# Fitting a minibinder to a fructose transporter subunit

The target is subunit IIA of a PTS fructose transporter from a Gammaproteobacteria bacterium. The binding site combines helical surfaces, a stretch of strand and neighbouring loops.

Target sequence: MDIGTILTSQCTRAALAAPSRKRALQAASELLASNQLDGSTPISARLLFDELMSRERLGSTGLGDGVAIPHCRMPCKEIQAAFLHLAQGVDFDAIDGQSVDLLFVLVVPTDDNTAHLEILANLARVFSNPDNRATLRGAKSDAQLFEVMAGLCSSEAT

Starting binder, a 71-residue minibinder: NNSEEEIEELIQEAKELYEERRKIMRIIKRAKKKLKENGGDDEEIKDIIRFLERIAGNYGTQIEIILLLIQ

Computed backbone of the complex, before any changes:
């Protein structure tokens, strides 16, 4: 599974104003609900937000270095993603105590066995590199942020 | 003060998180094997392993909290 097949520019936001973790997850949920593929079961923004928050309350998805990868399962057709660079870092209760400004939200079909794990491994590779994080933080537009992210995931996948 | 229905949902979530964590741990195991084959001196692979271990740790914390809620 390739990040470029699950992330779109419509679900990518550079320098997004969100004052809290809750608002950031709400924004991601609204982006994902608004950009559903035709012919699929619509994902309710409210239900997605509730599921993401429920999983987050079980334990933070903040991984440190300003990165979080919130994810949950939904009754959807394909794996879907939203990627947010927040204008101001927000508290995610991350293990290193740092605010989070890079959010990759992943929505996984209820019946997915393995494809999302390859995506998580690829995200780990991309975000573990501090030069990649700096490049993503330097993007000046939604389109630039999307292109940088898609490029980083594609060029380093092997 | 959870209903029986809520407890069953929590149990199902814990089972799913356990399986997800187990699968991530296998990926970590493969990455550690590759690091050893490369002589143990690949900082890029080391950083990837640390990040994957943080992901697995998040699953572990979520499972632990569910178990406390069910008690």
């Amino acid at each position: 599974m390739d990040i470029g097949t699950i992330l779109t520019s419509q679900c990518t936001r550079a320098a997004l104003a969100a004052p809290s973790r809750k608002r950031a997850l709400q924004a991601a949920s609204e982006l994902l609900a608004s950009n559903q593929l035709d012919g699929s079961t619509p994902i309710s923004a409210r239900l997605l937000f509730d599921e993401l928050m429920s999983r987050e309350r079980l334990g933070s998805t903040g991984l440190g270095d300003g990165v979080a990868i919130p994810h949950c399962r939904m009754p959807c057709k394909e794996i879907q993603a939203a990627f947010l660079h927040l204008a101001q870092g927000v508290d995610f209760d991350a293990i290193d105590g740092q605010s989070v400004d890079l959010l990759f939200v992943l929505v996984v079909p209820t019946d997915d066995n393995t494809a999302h794990l390859e995506i998580l491994a690829n995200l780990a590779r991309v975000f573990s590199n501090p030069d990649n994080r700096a490049t993503l933080r330097g993007a000046k537009s939604d389109a630039q942020l999307f292109e940088v992210m898609a490029g980083l995931c594609s060029s380093e996948a092997t | 003060n959870n209903s029986e229905e809520e407890i069953e949902e929590l149990i199902q979530e814990a089972k799913e998180l356990y399986e997800e964590r187990r699968k991530i741990m296998r990926i970590i195991k493969r990455a550690k094997k590759k690091l050893k084959e490369n002589g143990g001196d690949d900082e890029e692979i080391k950083d990837i392993i640390r990040f994957l271990e943080r992901i697995a740790g998040n699953y572990g914390t979520q499972i632990e909290i569910i178990l406390l809620l069910i008690q």

Nothing here is measured in a lab: every structure and outcome is a computer prediction. Each mutant is built from the running best and compared with it. Substitutions are always in the binder, whose first and second helices face the target.

## The second helix and its hydrophobic partners

Would you call p.Phe51Trp + p.Arg54Ala a gain or a loss for binding?

Result: Seemingly a loss, as modelled. The binder's Phe51 rests against target Leu63, Val67, Ala124, Phe127 and Ser128. Its Arg54 hydrogen-bonds to the Leu63 backbone and forms a salt bridge with Asp65. Tryptophan may crowd the patch, and alanine can make neither polar link. The mutant has no reliable placement.

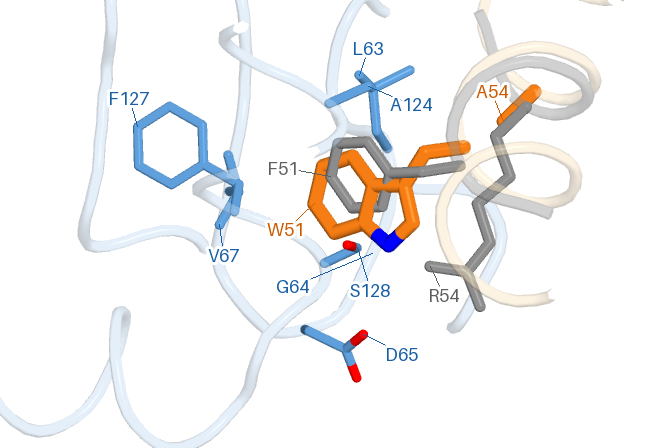
p.Phe51Trp + p.Arg54Ala near target Leu63, Asp65 and Phe127, with old side chains gray, new ones orange and target residues blue. In every panel, a dashed line is a polar contact in that particular model; a bond that most other predictions lack is treated as absent in the text.

Can p.Phe51Thr + p.Arg54Trp be regarded as beneficial?

Result: No, it is predicted to be very detrimental. Threonine offers much less hydrophobic surface, and tryptophan has no charge for target Asp65. Either could explain the uncertain docking.

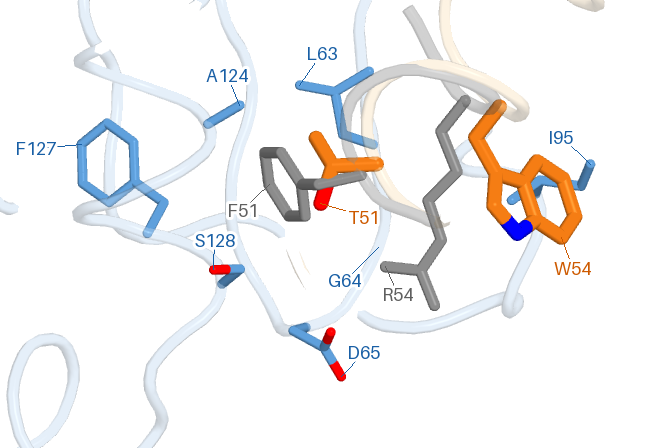
p.Phe51Thr + p.Arg54Trp laid onto the earlier pose, near target Leu63, Asp65 and Phe127.

Is p.Ile66Tyr likely to make the binder stickier?

Result: No, it is predicted to be less sticky. Ile66, late in the second helix, lies against target Leu58. A long ring with a polar tip may suit that contact poorly, though the new pose is too uncertain to tell.

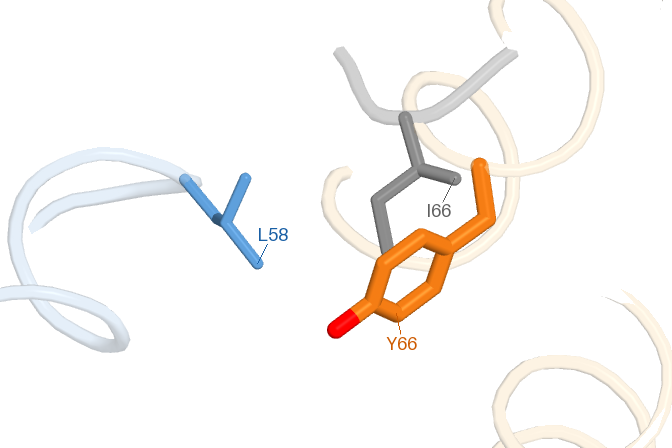
p.Ile66Tyr beside target Leu58.

Does p.Leu52Phe + p.Leu69Phe weaken binding?

Result: Yes, predicted binding is much weaker. The binder's Leu52 nestles against target Ala121 and Ala124, while its Leu69 only grazes Leu58. Small alanines let a helix approach closely, so a ring at 52 might prop it away, but the two substitutions cannot be separated.

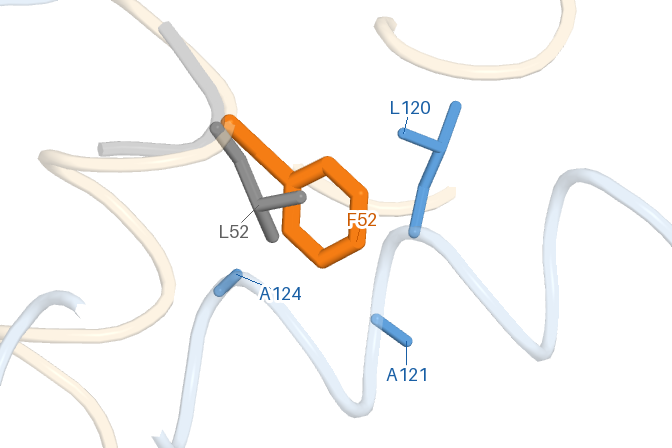
p.Leu52Phe near target Leu120, Ala121 and Ala124.

Is p.Asp47Glu + p.Ile48Asn a gain or a loss, in your view?

Result: Seemingly a loss in predicted binding. On the second helix, Asp47 just brushes target Ser128 and Ile48 leans on target Arg125. Polar asparagine may be a poorer partner for arginine's hydrocarbon stem. No dependable pose emerges.

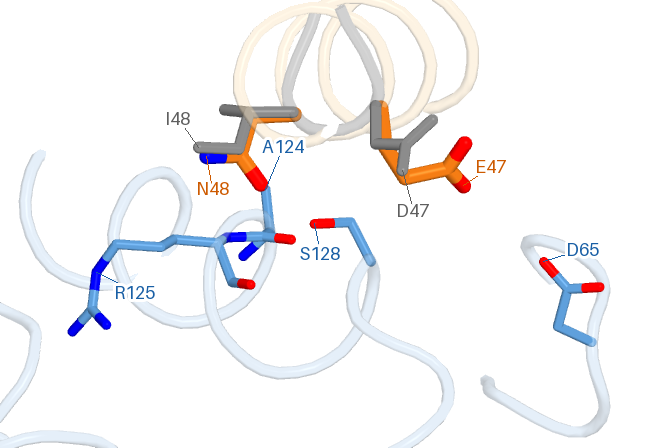
p.Asp47Glu + p.Ile48Asn laid onto the earlier pose, near target Arg125 and Ser128.

Can p.Asp47Glu + p.Gln62Asn be considered helpful?

Result: No, it is computed to be detrimental. The binder's Gln62, also on the second helix, hydrogen-bonds to the backbone of target Arg55 and Gly59 and sits against Leu58. Asparagine may be too short for those bonds, although Glu47 appears in this loss and the previous one.

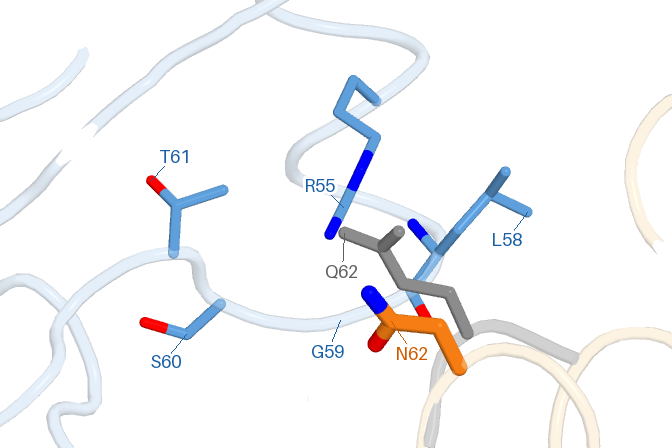
p.Gln62Asn near target Arg55, Leu58 and Gly59.

## Both helices, from the arginines to Ser128

Is p.Leu17Glu likely to make the binder stickier?

Result: No, it is expected to be far less sticky. Leu17, on the first helix, makes only glancing contact with target Arg55, which does not explain so large an effect. The leucine may support the binder's own fold.

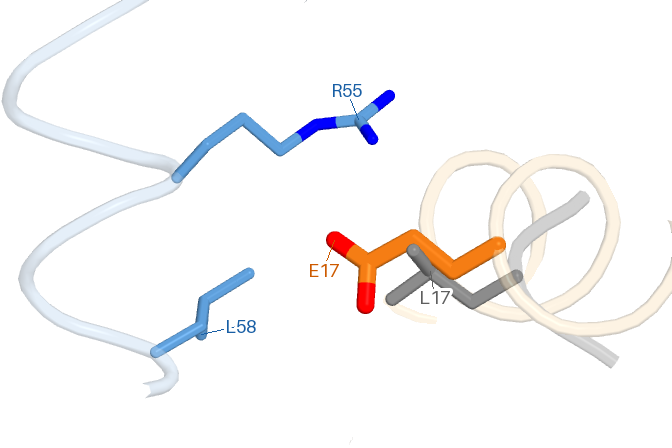
p.Leu17Glu laid onto the earlier pose, near target Arg55 and Leu58.

Does p.Glu16Tyr + p.Phe51Met make this a weaker binder?

Result: No, a stronger one in the prediction, and it becomes the running best. On the first helix, Tyr16 lies against target Arg73, which Glu16 scarcely reached. Aromatic rings often pair well with arginine. Flexible Met51 keeps phenylalanine's partners except Val67. Either substitution could supply the gain.

The gain comes despite losses elsewhere. The binder's Glu20 gives up its salt bridge with Arg73 and its packing against His116, and its Gln62 loses the bond to the Arg55 backbone.

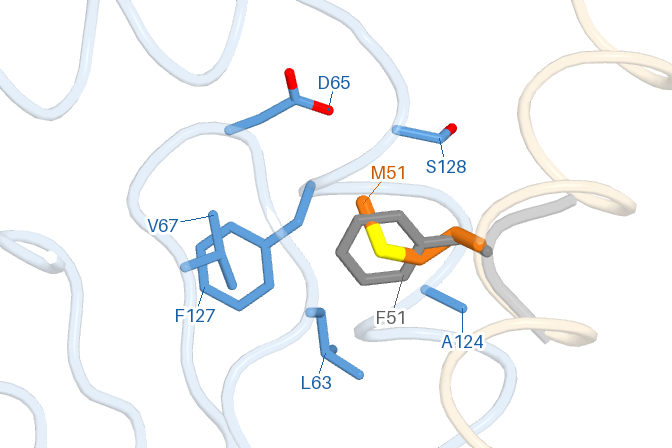
p.Phe51Met near target Leu63, Val67, Ala124 and Phe127.

Would you judge p.Met51Ala + p.Gln62Leu a gain or a loss?

Result: Seemingly a large loss, as computed. Alanine leaves little to cover target Leu63 and Phe127, and leucine's side chain cannot hydrogen-bond to Gly59. Both plausibly contribute to the unsettled pose.

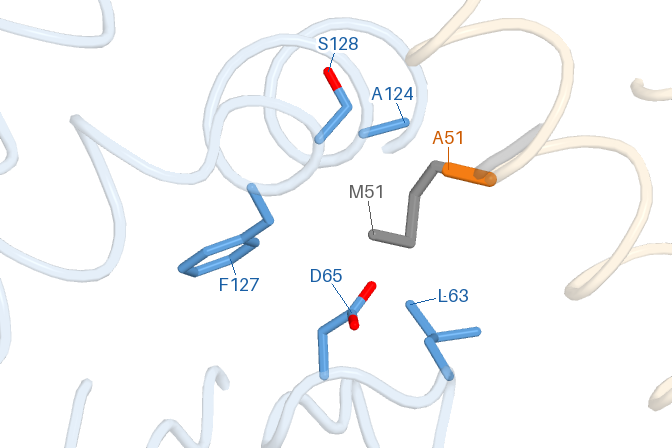
p.Met51Ala laid onto the earlier pose, near target Leu63, Ala124 and Phe127.

Can p.Glu20Tyr + p.Met51Lys be regarded as beneficial?

Result: No, it is modelled as very detrimental. Glu20, on the first helix, hydrogen-bonds to target His116, where a ring may not fit. Lysine would bring a charge into methionine's largely hydrophobic surroundings. Neither idea can be checked without a trustworthy pose.

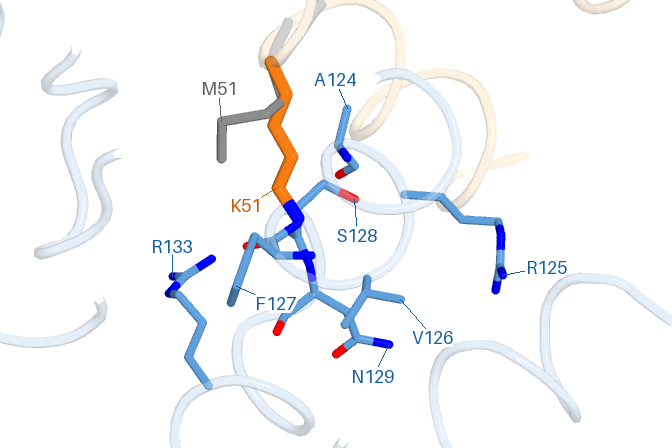
p.Met51Lys laid onto the earlier pose, near target Ala124, Phe127 and Ser128.

Is p.Asp47Ser likely to make the binder stickier?

Result: No, it is predicted to be less sticky. In the running best, Asp47 sits against target Ser128, which the shorter serine hardly reaches. That reduced contact may outweigh a new hydrogen bond from the binder's Gln62 to target Arg55.

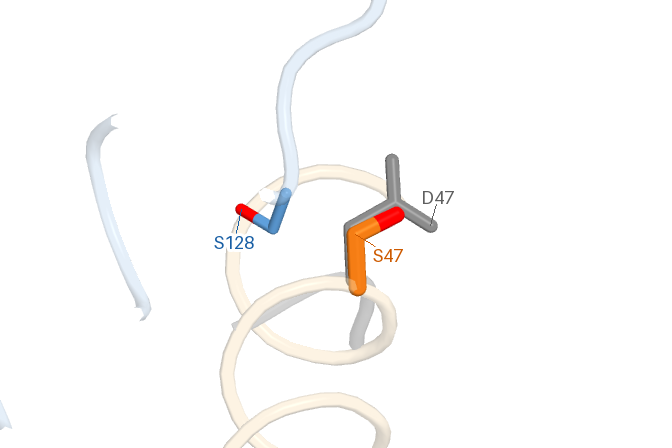
p.Asp47Ser beside target Ser128.

Does p.Glu20Lys weaken binding?

Result: Yes, predicted binding is much weaker. The acid that bonds to target His116 becomes a long, positive side chain. Repulsion from nearby target Arg73 is a reasonable inference, though the docking is unresolved.

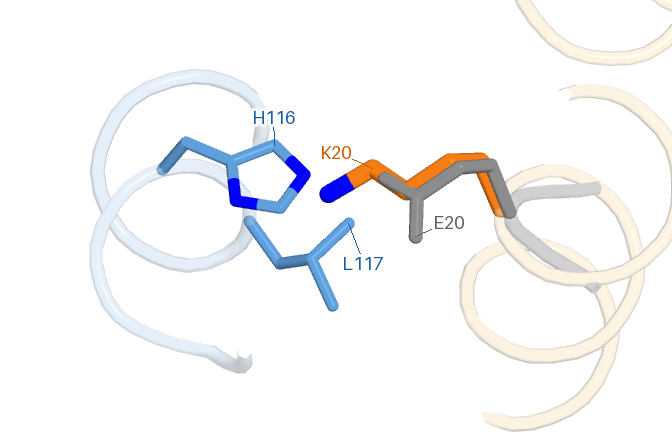
p.Glu20Lys laid onto the earlier pose, near target His116 and Leu117.

Is p.Ile27Leu + p.Ile55Pro a gain or a loss?

Result: Seemingly a large loss in the prediction. Ile27, on the first helix, only skims target Leu117, while Ile55, midway along the second, contacts target Leu63. Proline disrupts a helix's backbone hydrogen bonds, making it the likelier cause.

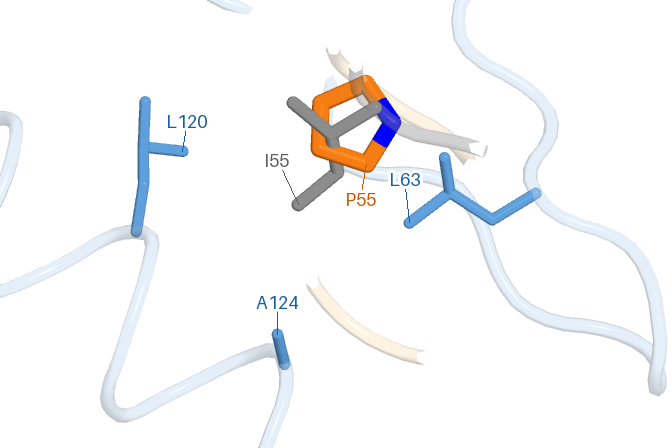
p.Ile55Pro laid onto the earlier pose, near target Leu63, Leu120 and Ala124.

## Around Arg55, Leu58 and Arg73

Can p.Ile27Leu + p.Gln62Glu be considered beneficial?

Result: No, it is predicted to be very detrimental. Glutamate matches glutamine's shape but cannot donate a hydrogen bond, which may matter at the target's Gly59 backbone. Leu27 is again present, so its share remains unknown.

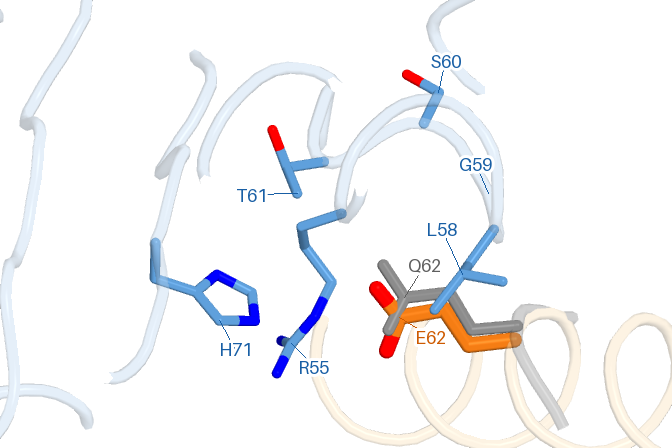
p.Gln62Glu near target Arg55, Leu58 and Gly59.

Is p.Glu13Leu likely to make the binder stickier?

Result: No, it is expected to be far less sticky. Glu13, on the first helix, lies against target Arg55 and forms salt bridges with it and Arg73. Leucine keeps none of this and merely brushes Leu58. The binder shifts, and its Arg54 loses contact with target Ile95.

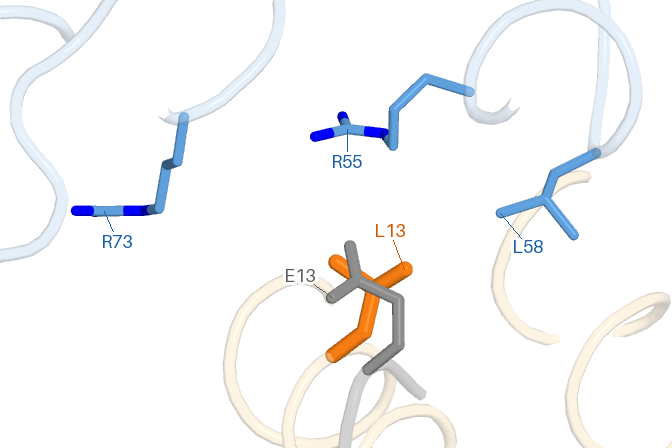
p.Glu13Leu near target Arg55, Leu58 and Arg73.

Does p.Glu13Asn make this a weaker binder?

Result: Yes, much weaker as modelled, with no convincing pose. Short, neutral asparagine cannot form the salt bridges and may offer too little packing against target Arg55 in exchange.

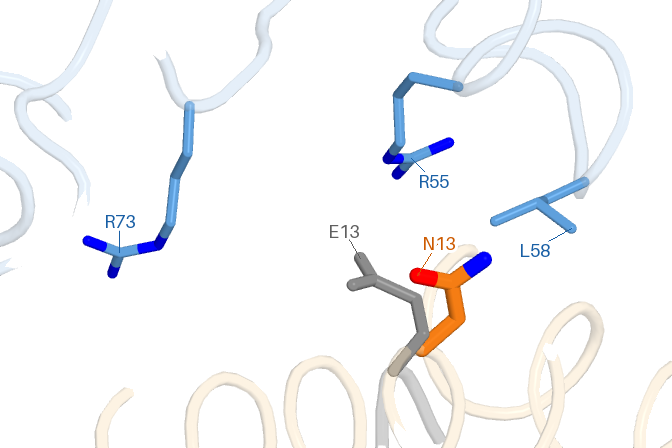
p.Glu13Asn near target Arg55, Leu58 and Arg73.

Would you call p.Glu20Asp a gain or a loss?

Result: Seemingly a large gain in predicted binding, giving a new running best. Asp20 keeps the hydrogen bond to target His116, restores the salt bridge with Arg73 and adds packing against Leu117. The binder's Gln62 also bonds to both the backbone and side chain of target Arg55. The same charge on a shorter arm apparently fits better.

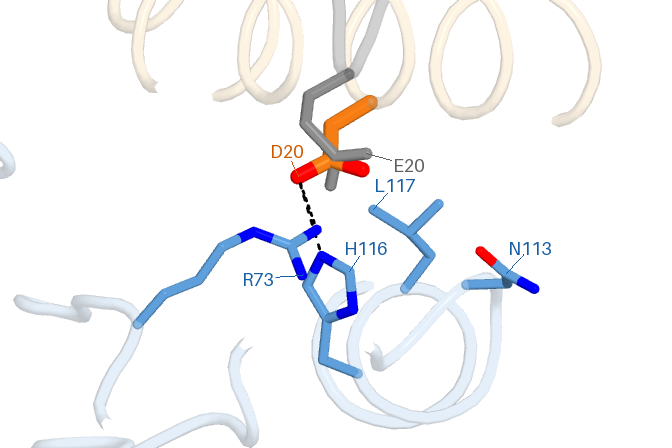
p.Glu20Asp near target Arg73, His116 and Leu117.

Can p.Asp47Gln + p.Gln62Tyr be regarded as beneficial?

Result: No, it is computed to be very detrimental. Asp47 now has only marginal contact with target Ser128, whereas Gln62 bonds to target Arg55 and Gly59. A bulky tyrosine probably cannot reproduce that network, though Gln47 may contribute too.

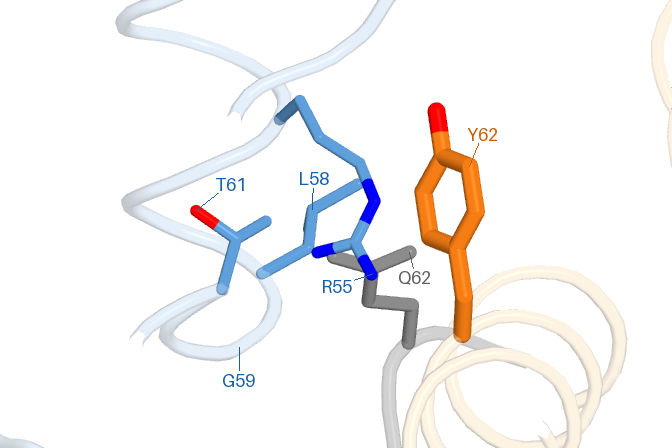
p.Gln62Tyr near target Arg55, Leu58 and Gly59.

Is p.Glu13Ile + p.Ile65Thr likely to make the binder stickier?

Result: Yes, it is predicted to be stickier and becomes the running best. Ile13 gives up the salt bridge with target Arg55 but still rests against that residue. On the second helix, Thr65 keeps isoleucine's contact with target Leu58 and adds a hydrogen bond to its backbone. The binder's Asn58 gains a bond to the target's Gly62 backbone, while its Gln62 loses the one to the Arg55 side chain.

Neither substitution is tested alone, but a charge at 13 is evidently dispensable in this setting, which includes Asp20.

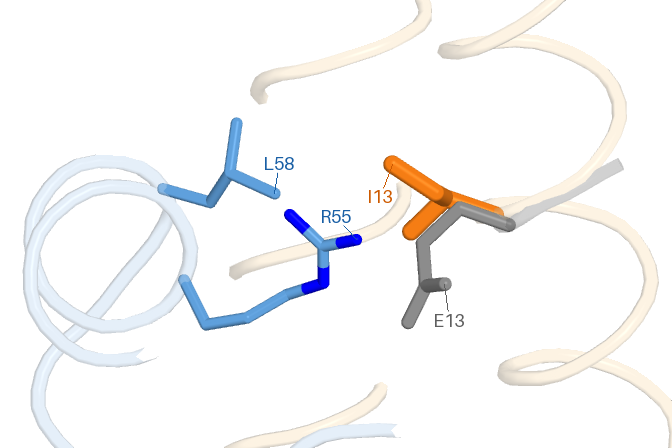
p.Glu13Ile near target Arg55 and Leu58.

## The whole interface

The best design carries p.Glu13Ile + p.Glu16Tyr + p.Glu20Asp + p.Phe51Met + p.Ile65Thr. It is predicted to bind far better than the start, with a confidently modelled interface.

Final binder: NNSEEEIEELIQIAKYLYEDRRKIMRIIKRAKKKLKENGGDDEEIKDIIRMLERIAGNYGTQIETILLLIQ

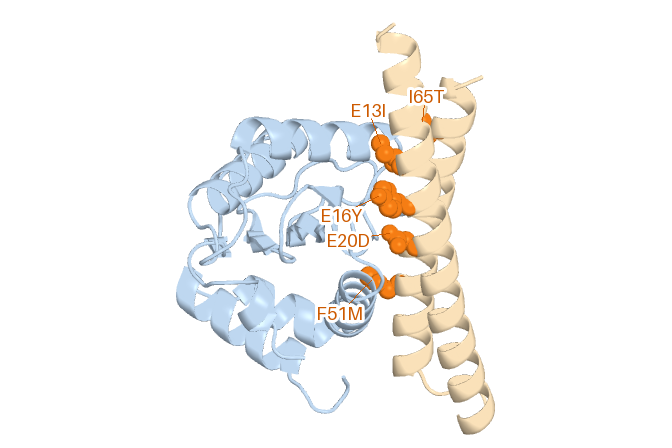
The final complex, with the target pale blue, the binder pale orange and side chains that differ from the start as orange spheres.

On the binder's first helix, the predictions favor a short acid at 20, linking target Arg73 and His116. This is the clearest gain from a single substitution. They also favor keeping Leu17, and side chains that lie against the target's arginines: Tyr16 on Arg73 and Ile13 on Arg55, each introduced as part of a pair.

On the second helix, they favor moderately sized hydrophobic residues: Ile48 against target Arg125, Met51 and Ile55 against Leu63, Leu52 against Ala121 and Ala124, and Ile66 against Leu58. Around these, the binder's Arg54, Asn58, Gln62 and Thr65 hydrogen-bond to the target's backbone, and Arg54 also pairs with Asp65. Every mutant replacing Arg54 or Gln62 fares worse, though always with a second substitution.

The predictions disfavor lysine at binder position 20, glutamate at 17, tyrosine at 66, serine at 47, and leucine or asparagine alone at 13. Paired substitutions also caution against proline within the second helix, rings at 52, and small, charged or oversized residues at 51.